The target is a bacterial carbamoyl-phosphate synthase (glutamine-hydrolyzing), possibly a single domain of it.

Target sequence: MSNGPGDPLAVTYGIETVKKLLGKVPLFGICLGHQILALALGASTFKLKFGHRGINHPVRNNEKNTVEITSQNHGFAVDLDSLPPNVISTHINLNDNTSGGIRCTDIPAFSVQYHPESSPGPHDSRYLFNQFIEMMNA

Starting minibinder: QLENYIGVINNPPPDPDVTLEETAARVQRILREEFRRRHGSRRRSLEFDPPRPLDERTLLILVRKVQ

A model of the two together, with the target as the first chain:
Amino acid sequence: MSNGPGDPLAVTYGIETVKKLLGKVPLFGICLGHQILALALGASTFKLKFGHRGINHPVRNNEKNTVEITSQNHGFAVDLDSLPPNVISTHINLNDNTSGGIRCTDIPAFSVQYHPESSPGPHDSRYLFNQFIEMMNA
Amino acid sequence: QLENYIGVINNPPPDPDVTLEETAARVQRILREEFRRRHGSRRRSLEFDPPRPLDERTLLILVRKVQ
Repeated sequence: MSNGPGDPLAVTYGIETVKKLLGKVPLFGICLGHQILALALGASTFKLKFGHRGINHPVRNNEKNTVEITSQNHGFAVDLDSLPPNVISTHINLNDNTSGGIRCTDIPAFSVQYHPESSPGPHDSRYLFNQFIEMMNA
Repeated sequence: QLENYIGVINNPPPDPDVTLEETAARVQRILREEFRRRHGSRRRSLEFDPPRPLDERTLLILVRKVQ
């Protein structure tokens, strides 16, 4: 059993809490919250050999067709092959093609693996917070 | 009056000087700033409950619109 430090499966309470909130309120997952949201949606995660830790990780946003420089600090990643049909990959870490973010197509929920609140660039991640605010109005 | 729950789930960023609580405060500040810019008004604002722990490294940030 490999529920070591940083393993998102070790947050059973968080996963169950998110499951109860899905479809009821807008949700925005950040870092571990990306992994918890994915698990709550029925996806799975896997352990990275070395993790992603730093302030200069390039992530492609496939919805905006942009690349962001991101702050990351995580040891597990969401398995994109495990995403259910109502969940799409929106962001990809360009260093190794692991998930950088996901979005539900049928309910107001999305997440990113990186830390948009600690972005190294002055403009890179504010749009995610605006996206969440737009969802609050729905 | 309608209340919206907003779940934002955090883990600390890679800066060792930043706590989980400071990370949550940054999220709240950015949400307030972007909400003000979007609505351009002092009449509407965001109210935050104290962040709720989901586990030792994860907070649920709860926010409502104030009429």

Every structure and binding effect described here is predicted by computer, not measured.

## Mutant 1: I6L/K65S

The binder's strand residue Ile6 grazes the target's Pro26 and Phe132, while its Lys65 packs on Met136 and hydrogen-bonds to Asn137. Does I6L/K65S compromise recognition of the target?

No, predicted recognition is about the same, and the starting design remains the running best. Leu6 only brushes Phe132, and Ser65 barely reaches Met136, so the lysine's hydrogen bond seems dispensable.

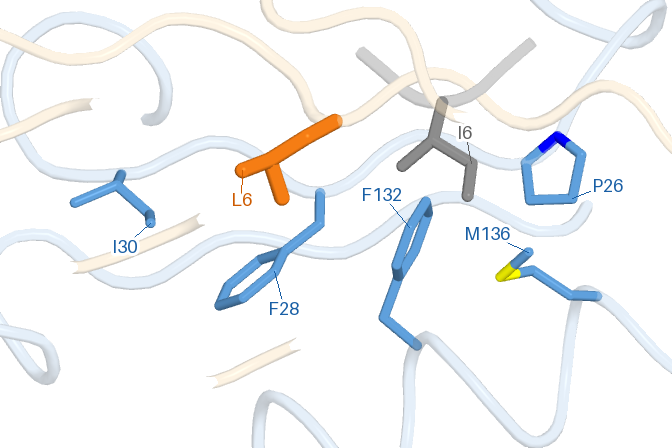
I6L beside target Pro26, Phe132 and Met136, with the old side chain gray, the new one orange and the target's residues blue. The close-ups each come from a single predicted structure, whose polar contacts are dashed; the description keeps to bonds found in a majority of the models.

## Mutant 2: V8I

Val8, on the same binder strand, lightly touches the target's Phe28 and Ile30. What does V8I do to complex formation?

It is predicted to leave complex formation essentially unaffected. Ile8 packs on target Ile30, but the extra methyl group brings no clear gain and is not kept.

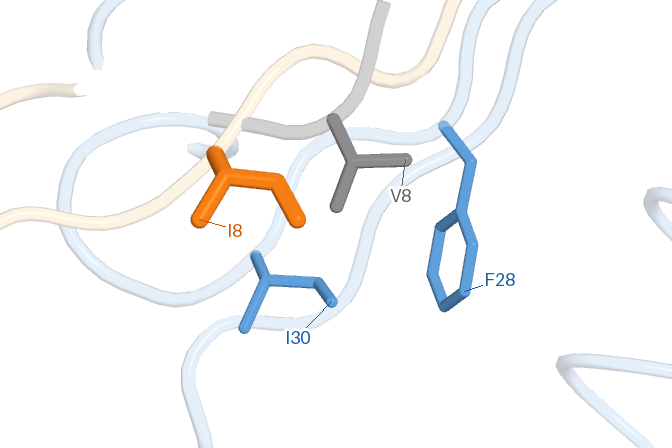
V8I beside target Phe28 and Ile30.

## Mutant 3: P13T/L31Q

The binder's loop residue Pro13 rests on target His115 and makes a backbone hydrogen bond to Asn73. Its helical Leu31 packs against target Phe129 and Ile133. I need a binder at least as good as the running best: does P13T/L31Q clear that bar?

No, it is predicted to fall far short. The mutant cannot be placed reliably on the target, so its contacts are unknown. Glutamine may suit the hydrophobic patch poorly, and losing proline may loosen the loop, but the two effects cannot be separated.

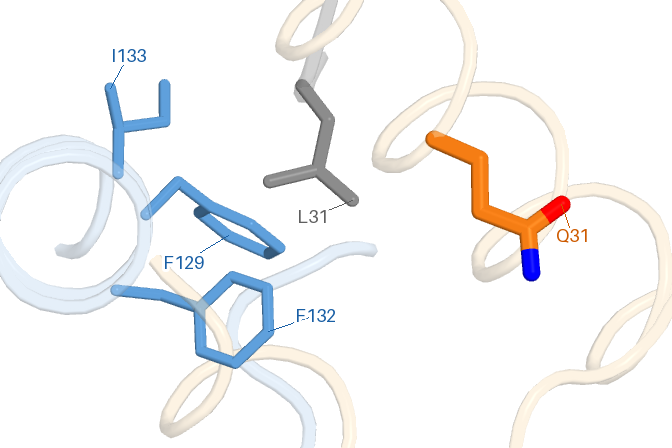
L31Q laid onto the earlier design's pose, beside target Phe129, Phe132 and Ile133.

## Mutant 4: P12S

The backbone of the binder's Pro12 hydrogen-bonds to target Asn73 and His115. Does P12S compromise recognition?

No, modelled recognition hardly changes, and the running best stands. Ser12 keeps the bond to His115, though not to Asn73. A contact made through the backbone probably has little need of the proline ring.

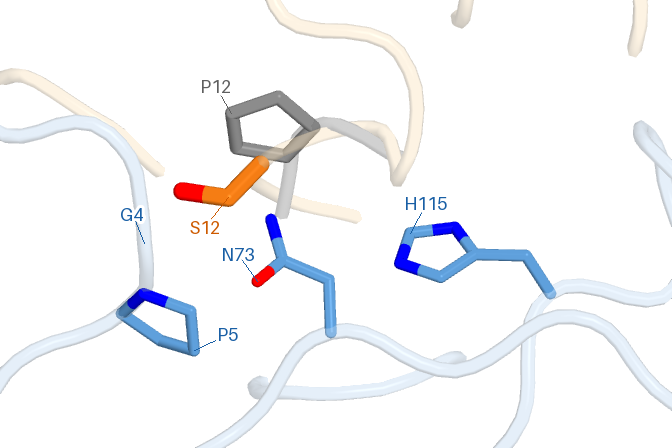
P12S beside target Asn73 and His115.

## Mutant 5: N10H

Asn10, in the binder's first strand, lies against target Ile30. How does N10H affect complex formation?

Complex formation is predicted to stay about level, so the edit is left behind. His10 packs on target Leu32 instead, while binder Asn4 gains contact with Pro26 and Met136, and binder Tyr5 with Leu21. The rearrangement yields no net advantage.

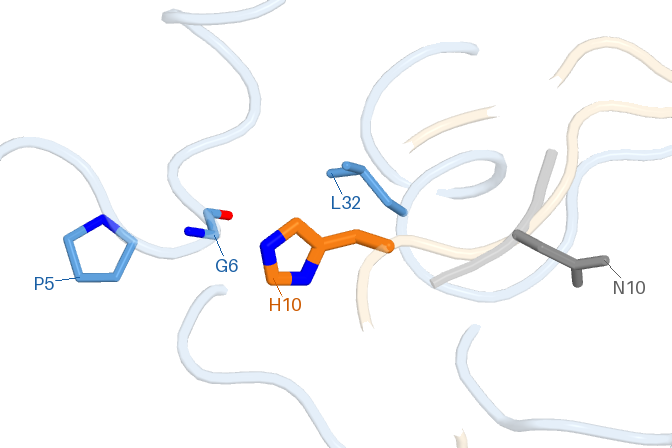
N10H beside target Pro5, Gly6 and Leu32, with the old binder laid onto the new pose.

## Mutant 6: R38H/L54F

The binder's helical Arg38 forms a salt bridge with target Glu134, and its strand residue Leu54 covers Tyr13, Gly14 and Thr17. Does R38H/L54F at least match the running best?

No, it falls short in the prediction. His38 hydrogen-bonds to Asn130 and packs on Ile133 and Glu134, but the salt bridge is gone. Phe54 touches the same residues as leucine did. The lost charge pair is a plausible cause, although the bulkier ring may share the blame.

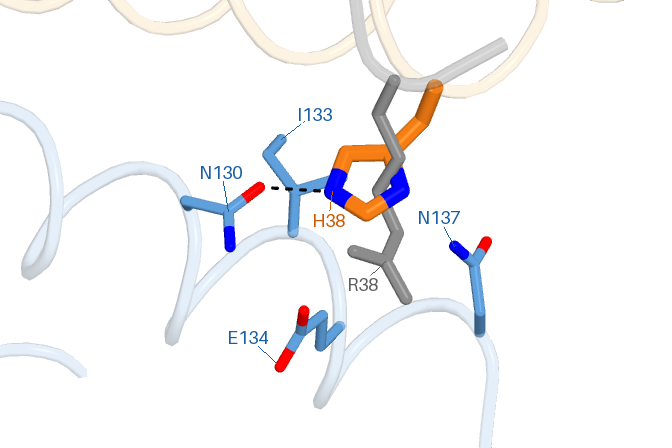
R38H beside target Asn130, Ile133 and Glu134.

## Mutant 7: R57L

Arg57, in a binder loop, skims the target's Pro5, Gly6, Asp7 and Leu32. Does R57L compromise recognition?

No, recognition is predicted to be much as before, and the edit is not adopted. Leu57 just brushes Gly6 and Leu32, suggesting that neither side chain contributes much here.

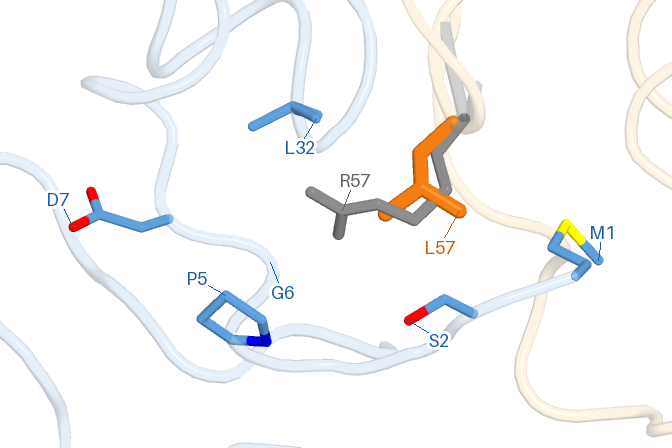
R57L beside target Pro5, Gly6, Asp7 and Leu32.

## Mutant 8: E34S/F35V

On the binder's helix, Glu34 makes a salt bridge with target Arg126 and a hydrogen bond with Asn130, while Phe35 leans on Ile133. What happens to complex formation with E34S/F35V?

It is predicted to be strongly disfavoured, and no trustworthy bound arrangement emerges. Shortening both side chains probably strips charge pairing and hydrophobic cover from the same target helix, though either edit could dominate.

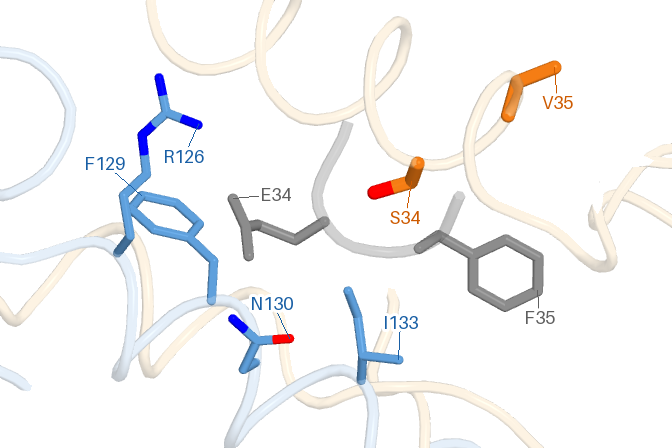
E34S/F35V laid onto the earlier design's pose, beside target Arg126, Asn130 and Ile133.

## Mutant 9: H39F

Further along the binder's helix, His39 barely reaches target Ile133 and Asn137. I need something no weaker than the running best: does H39F qualify?

Yes, it is predicted to roughly match it, without replacing it. Phe39 makes the same glancing contacts, so its greater hydrophobicity probably finds little to bury.

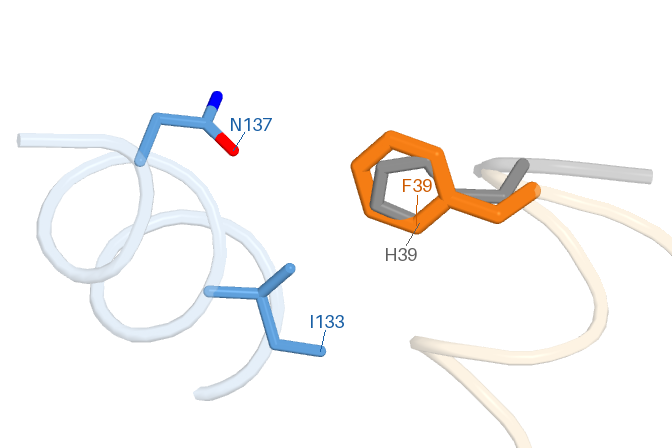
H39F beside target Ile133 and Asn137.

## Mutant 10: I6A/R57N

The binder's Ile6 only grazes target Pro26 and Phe132, and its Arg57 skims Pro5, Gly6, Asp7 and Leu32. Does I6A/R57N compromise recognition?

No, predicted recognition improves, and this mutant becomes the running best. Ala6 nestles against Pro26, Phe132 and Met136, while Asn57 has no lasting target contact. Binder Gly7 gains a backbone-to-backbone hydrogen bond with Pro26, Leu2 meets Val25, and Val8 meets Phe132. On the binder's helix, Thr23 loses Glu117 and Val27 loses Phe129.

A smaller residue at position 6 may let the strand settle closer, which would also fit leucine's lack of benefit there. Neither edit is tested alone, however, so the credit belongs to the pair.

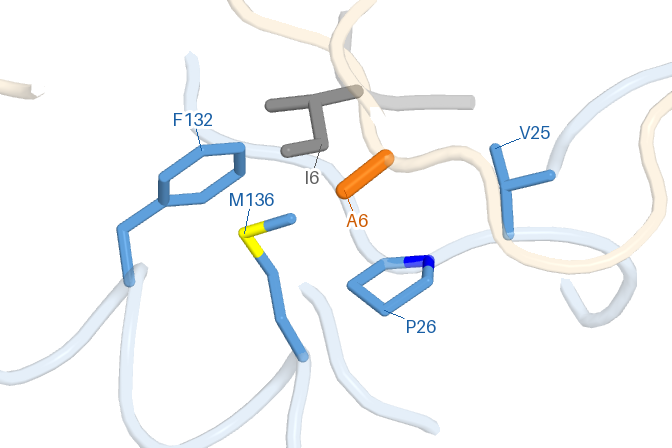
I6A beside target Pro26, Phe132 and Met136.

## Mutant 11: R26K/L46F

In the running best, helical Arg26 packs on target Glu117 and hydrogen-bonds to Ser118, and strand residue Leu46 touches target Met136. What do you expect of R26K/L46F for complex formation?

The prediction is little change, so neither edit is kept. Lys26 retains Glu117 but loses Ser118, and Phe46 still meets Met136. Binder Leu2 picks up Lys24, and Leu54 picks up Tyr13. Both edits preserve the general chemistry, which may explain the tolerance.

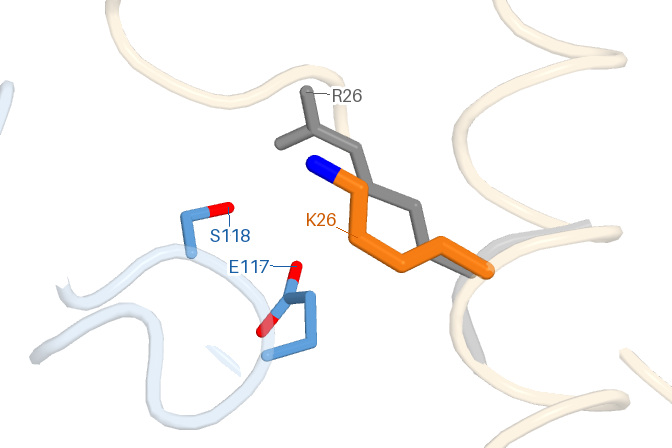
R26K beside target Glu117 and Ser118.

## Mutant 12: N10F

The binder's Asn10 now packs on target Ile30 and also hydrogen-bonds to Glu117. Is N10F at least as good as the running best?

Yes, it is predicted to surpass it, and takes over as the running best with I6A/R57N retained. Phe10 packs on target Ile30 and gives up the hydrogen bond. Binder Leu54 gains contact with Tyr13, while Val8 loses target Ile30. A nonpolar ring probably covers this hydrophobic strand residue better than asparagine or the polar histidine tried earlier.

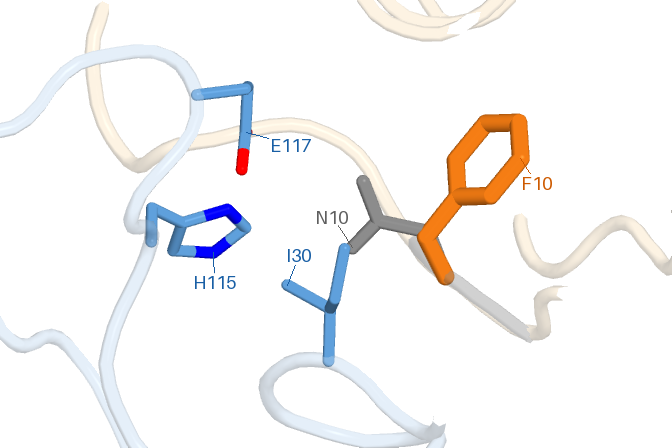
N10F beside target Ile30, His115 and Glu117.

## Mutant 13: N11D/H39Y

The binder's loop residue Asn11 packs on target Cys31 and Leu32 and hydrogen-bonds to the Leu32 backbone. Its His39 brushes Ile133 and Asn137. Does N11D/H39Y compromise recognition?

No, computed recognition is about unchanged, and the running best stays. Asp11, similar in shape to asparagine, keeps those contacts. Tyr39 adds a hydrogen bond to Asn137, but binder Glu34 loses its packing on Arg126 and its contacts with Asn130. Gains and losses may cancel.

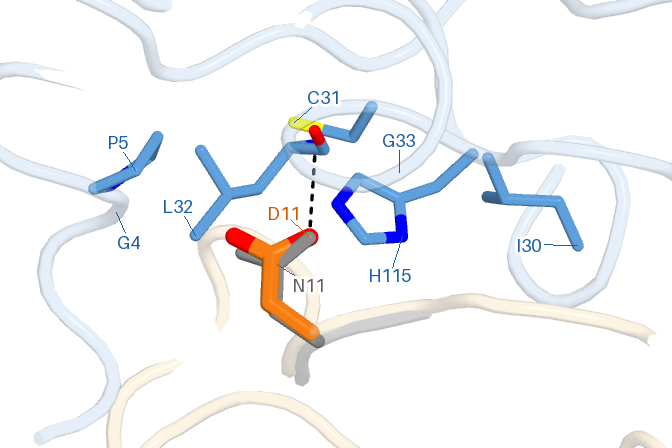
N11D beside target Cys31 and Leu32.

## Mutant 14: F10H/H39Y

The binder's Phe10 sits on target Ile30, and its His39 lies at the fringe, near Ile133 and Asn137. How does F10H/H39Y change complex formation?

Complex formation is predicted to be disfavoured. His10 touches target Ile30 and hydrogen-bonds to Glu117, and Tyr39 packs on and bonds to Asn137. Binder Val8 regains target Ile30 and Arg52 bonds to Tyr13, while Thr58 loses Leu32. Since H39Y was tolerated alongside N11D, losing phenylalanine is the likelier cause. Extra hydrogen bonds apparently do not replace its nonpolar packing.

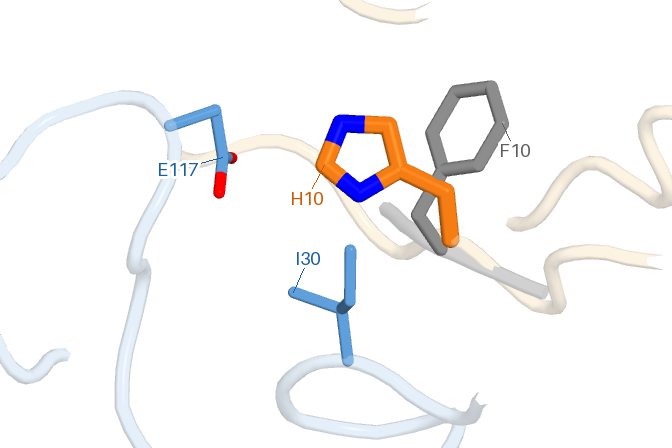
F10H beside target Ile30 and Glu117.

## Mutant 15: A6D/N11D

The binder's Ala6 fits against target Pro26, Phe132 and Met136, and its Asn11 contacts Cys31 and Leu32. I need at least the running best's performance: does A6D/N11D deliver it?

No, it is predicted to fall short. The binder shifts, Asp6 barely meets Val25, Pro26 and Met136, and binder Gly7 loses its backbone bonds to Pro26 and Phe28. Asp11 moves onto target Ile30, close to the like charge of Glu117. New contacts from binder Leu2, Glu3 and Val8 do not compensate. Because N11D was tolerated with H39Y, suspicion falls on placing a charge in the hydrophobic site around position 6.

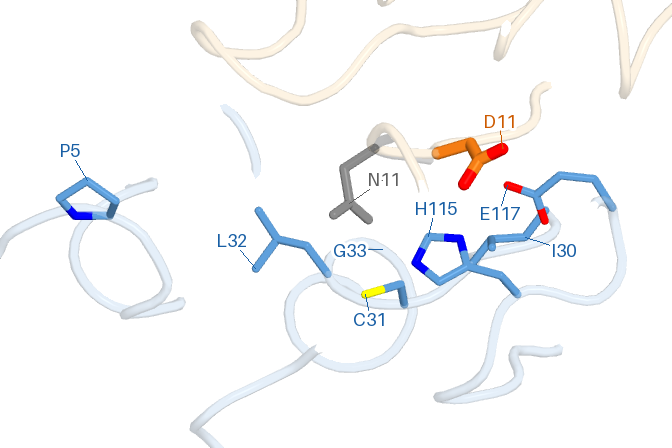
N11D beside target Ile30, Cys31, Leu32 and Glu117.

## Mutant 16: A6D/R38Q

The binder's Ala6 again starts against target Pro26, Phe132 and Met136, and its Arg38 pairs with Glu134. Does A6D/R38Q compromise recognition?

Yes, recognition is predicted to suffer. Gln38 trades the salt bridge for a hydrogen bond to Asn130, and Asp6 makes only faint contact. The binder shifts again, Gly7 loses both backbone bonds, and Val8 bonds to target Pro26 instead. The same disruption in both A6D mutants suggests that aspartate unseats the strand, though losing Arg38 may add to the cost.

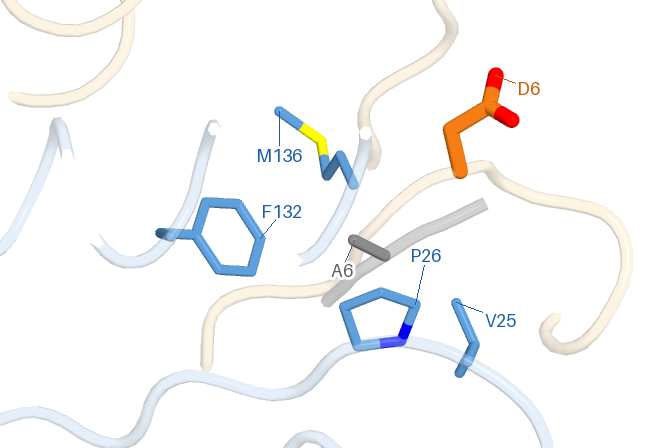
A6D beside target Val25, Pro26, Phe132 and Met136.

## What this target wants

The best design overall carries I6A/N10F/R57N. It is predicted to bind far better than the start, with a confidently modelled interface.

Final sequence: QLENYAGVIFNPPPDPDVTLEETAARVQRILREEFRRRHGSRRRSLEFDPPRPLDENTLLILVRKVQ

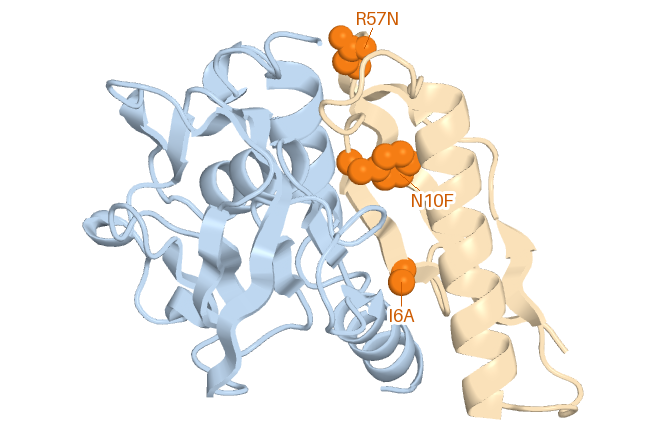
The whole final complex, with the target pale blue, the binder pale orange and the side chains that differ from the start as orange spheres.

The predictions favour a binder strand that pairs with the target's own, through backbone hydrogen bonds from Gly7 to target Pro26 and Phe28 and from Ile9 to target Phe28 and Ile30. Along this strand they favour a small, uncharged residue at position 6, against Pro26, Phe132 and Met136, and a nonpolar aromatic ring at position 10, over target Ile30.

On the binder's helix, they favour keeping hydrophobic Ile30, Leu31 and Phe35 against the target's Phe129, Phe132 and Ile133. Complementary charges flank this patch, with binder Glu33 and Glu34 facing Arg126 and binder Arg38 facing Glu134. Binder Pro13 on His115 and Leu54 on Tyr13, Gly14 and Thr17 also look worth keeping. The evidence for these positions comes from modelled contacts and paired edits, so their individual weights are uncertain.

Binder positions 8, 12, 39 and 57 appear tolerant of the substitutions tried. The predictions argue against aspartate at 6, histidine in place of Phe10, removing the charge at 38, and the pairs P13T/L31Q and E34S/F35V.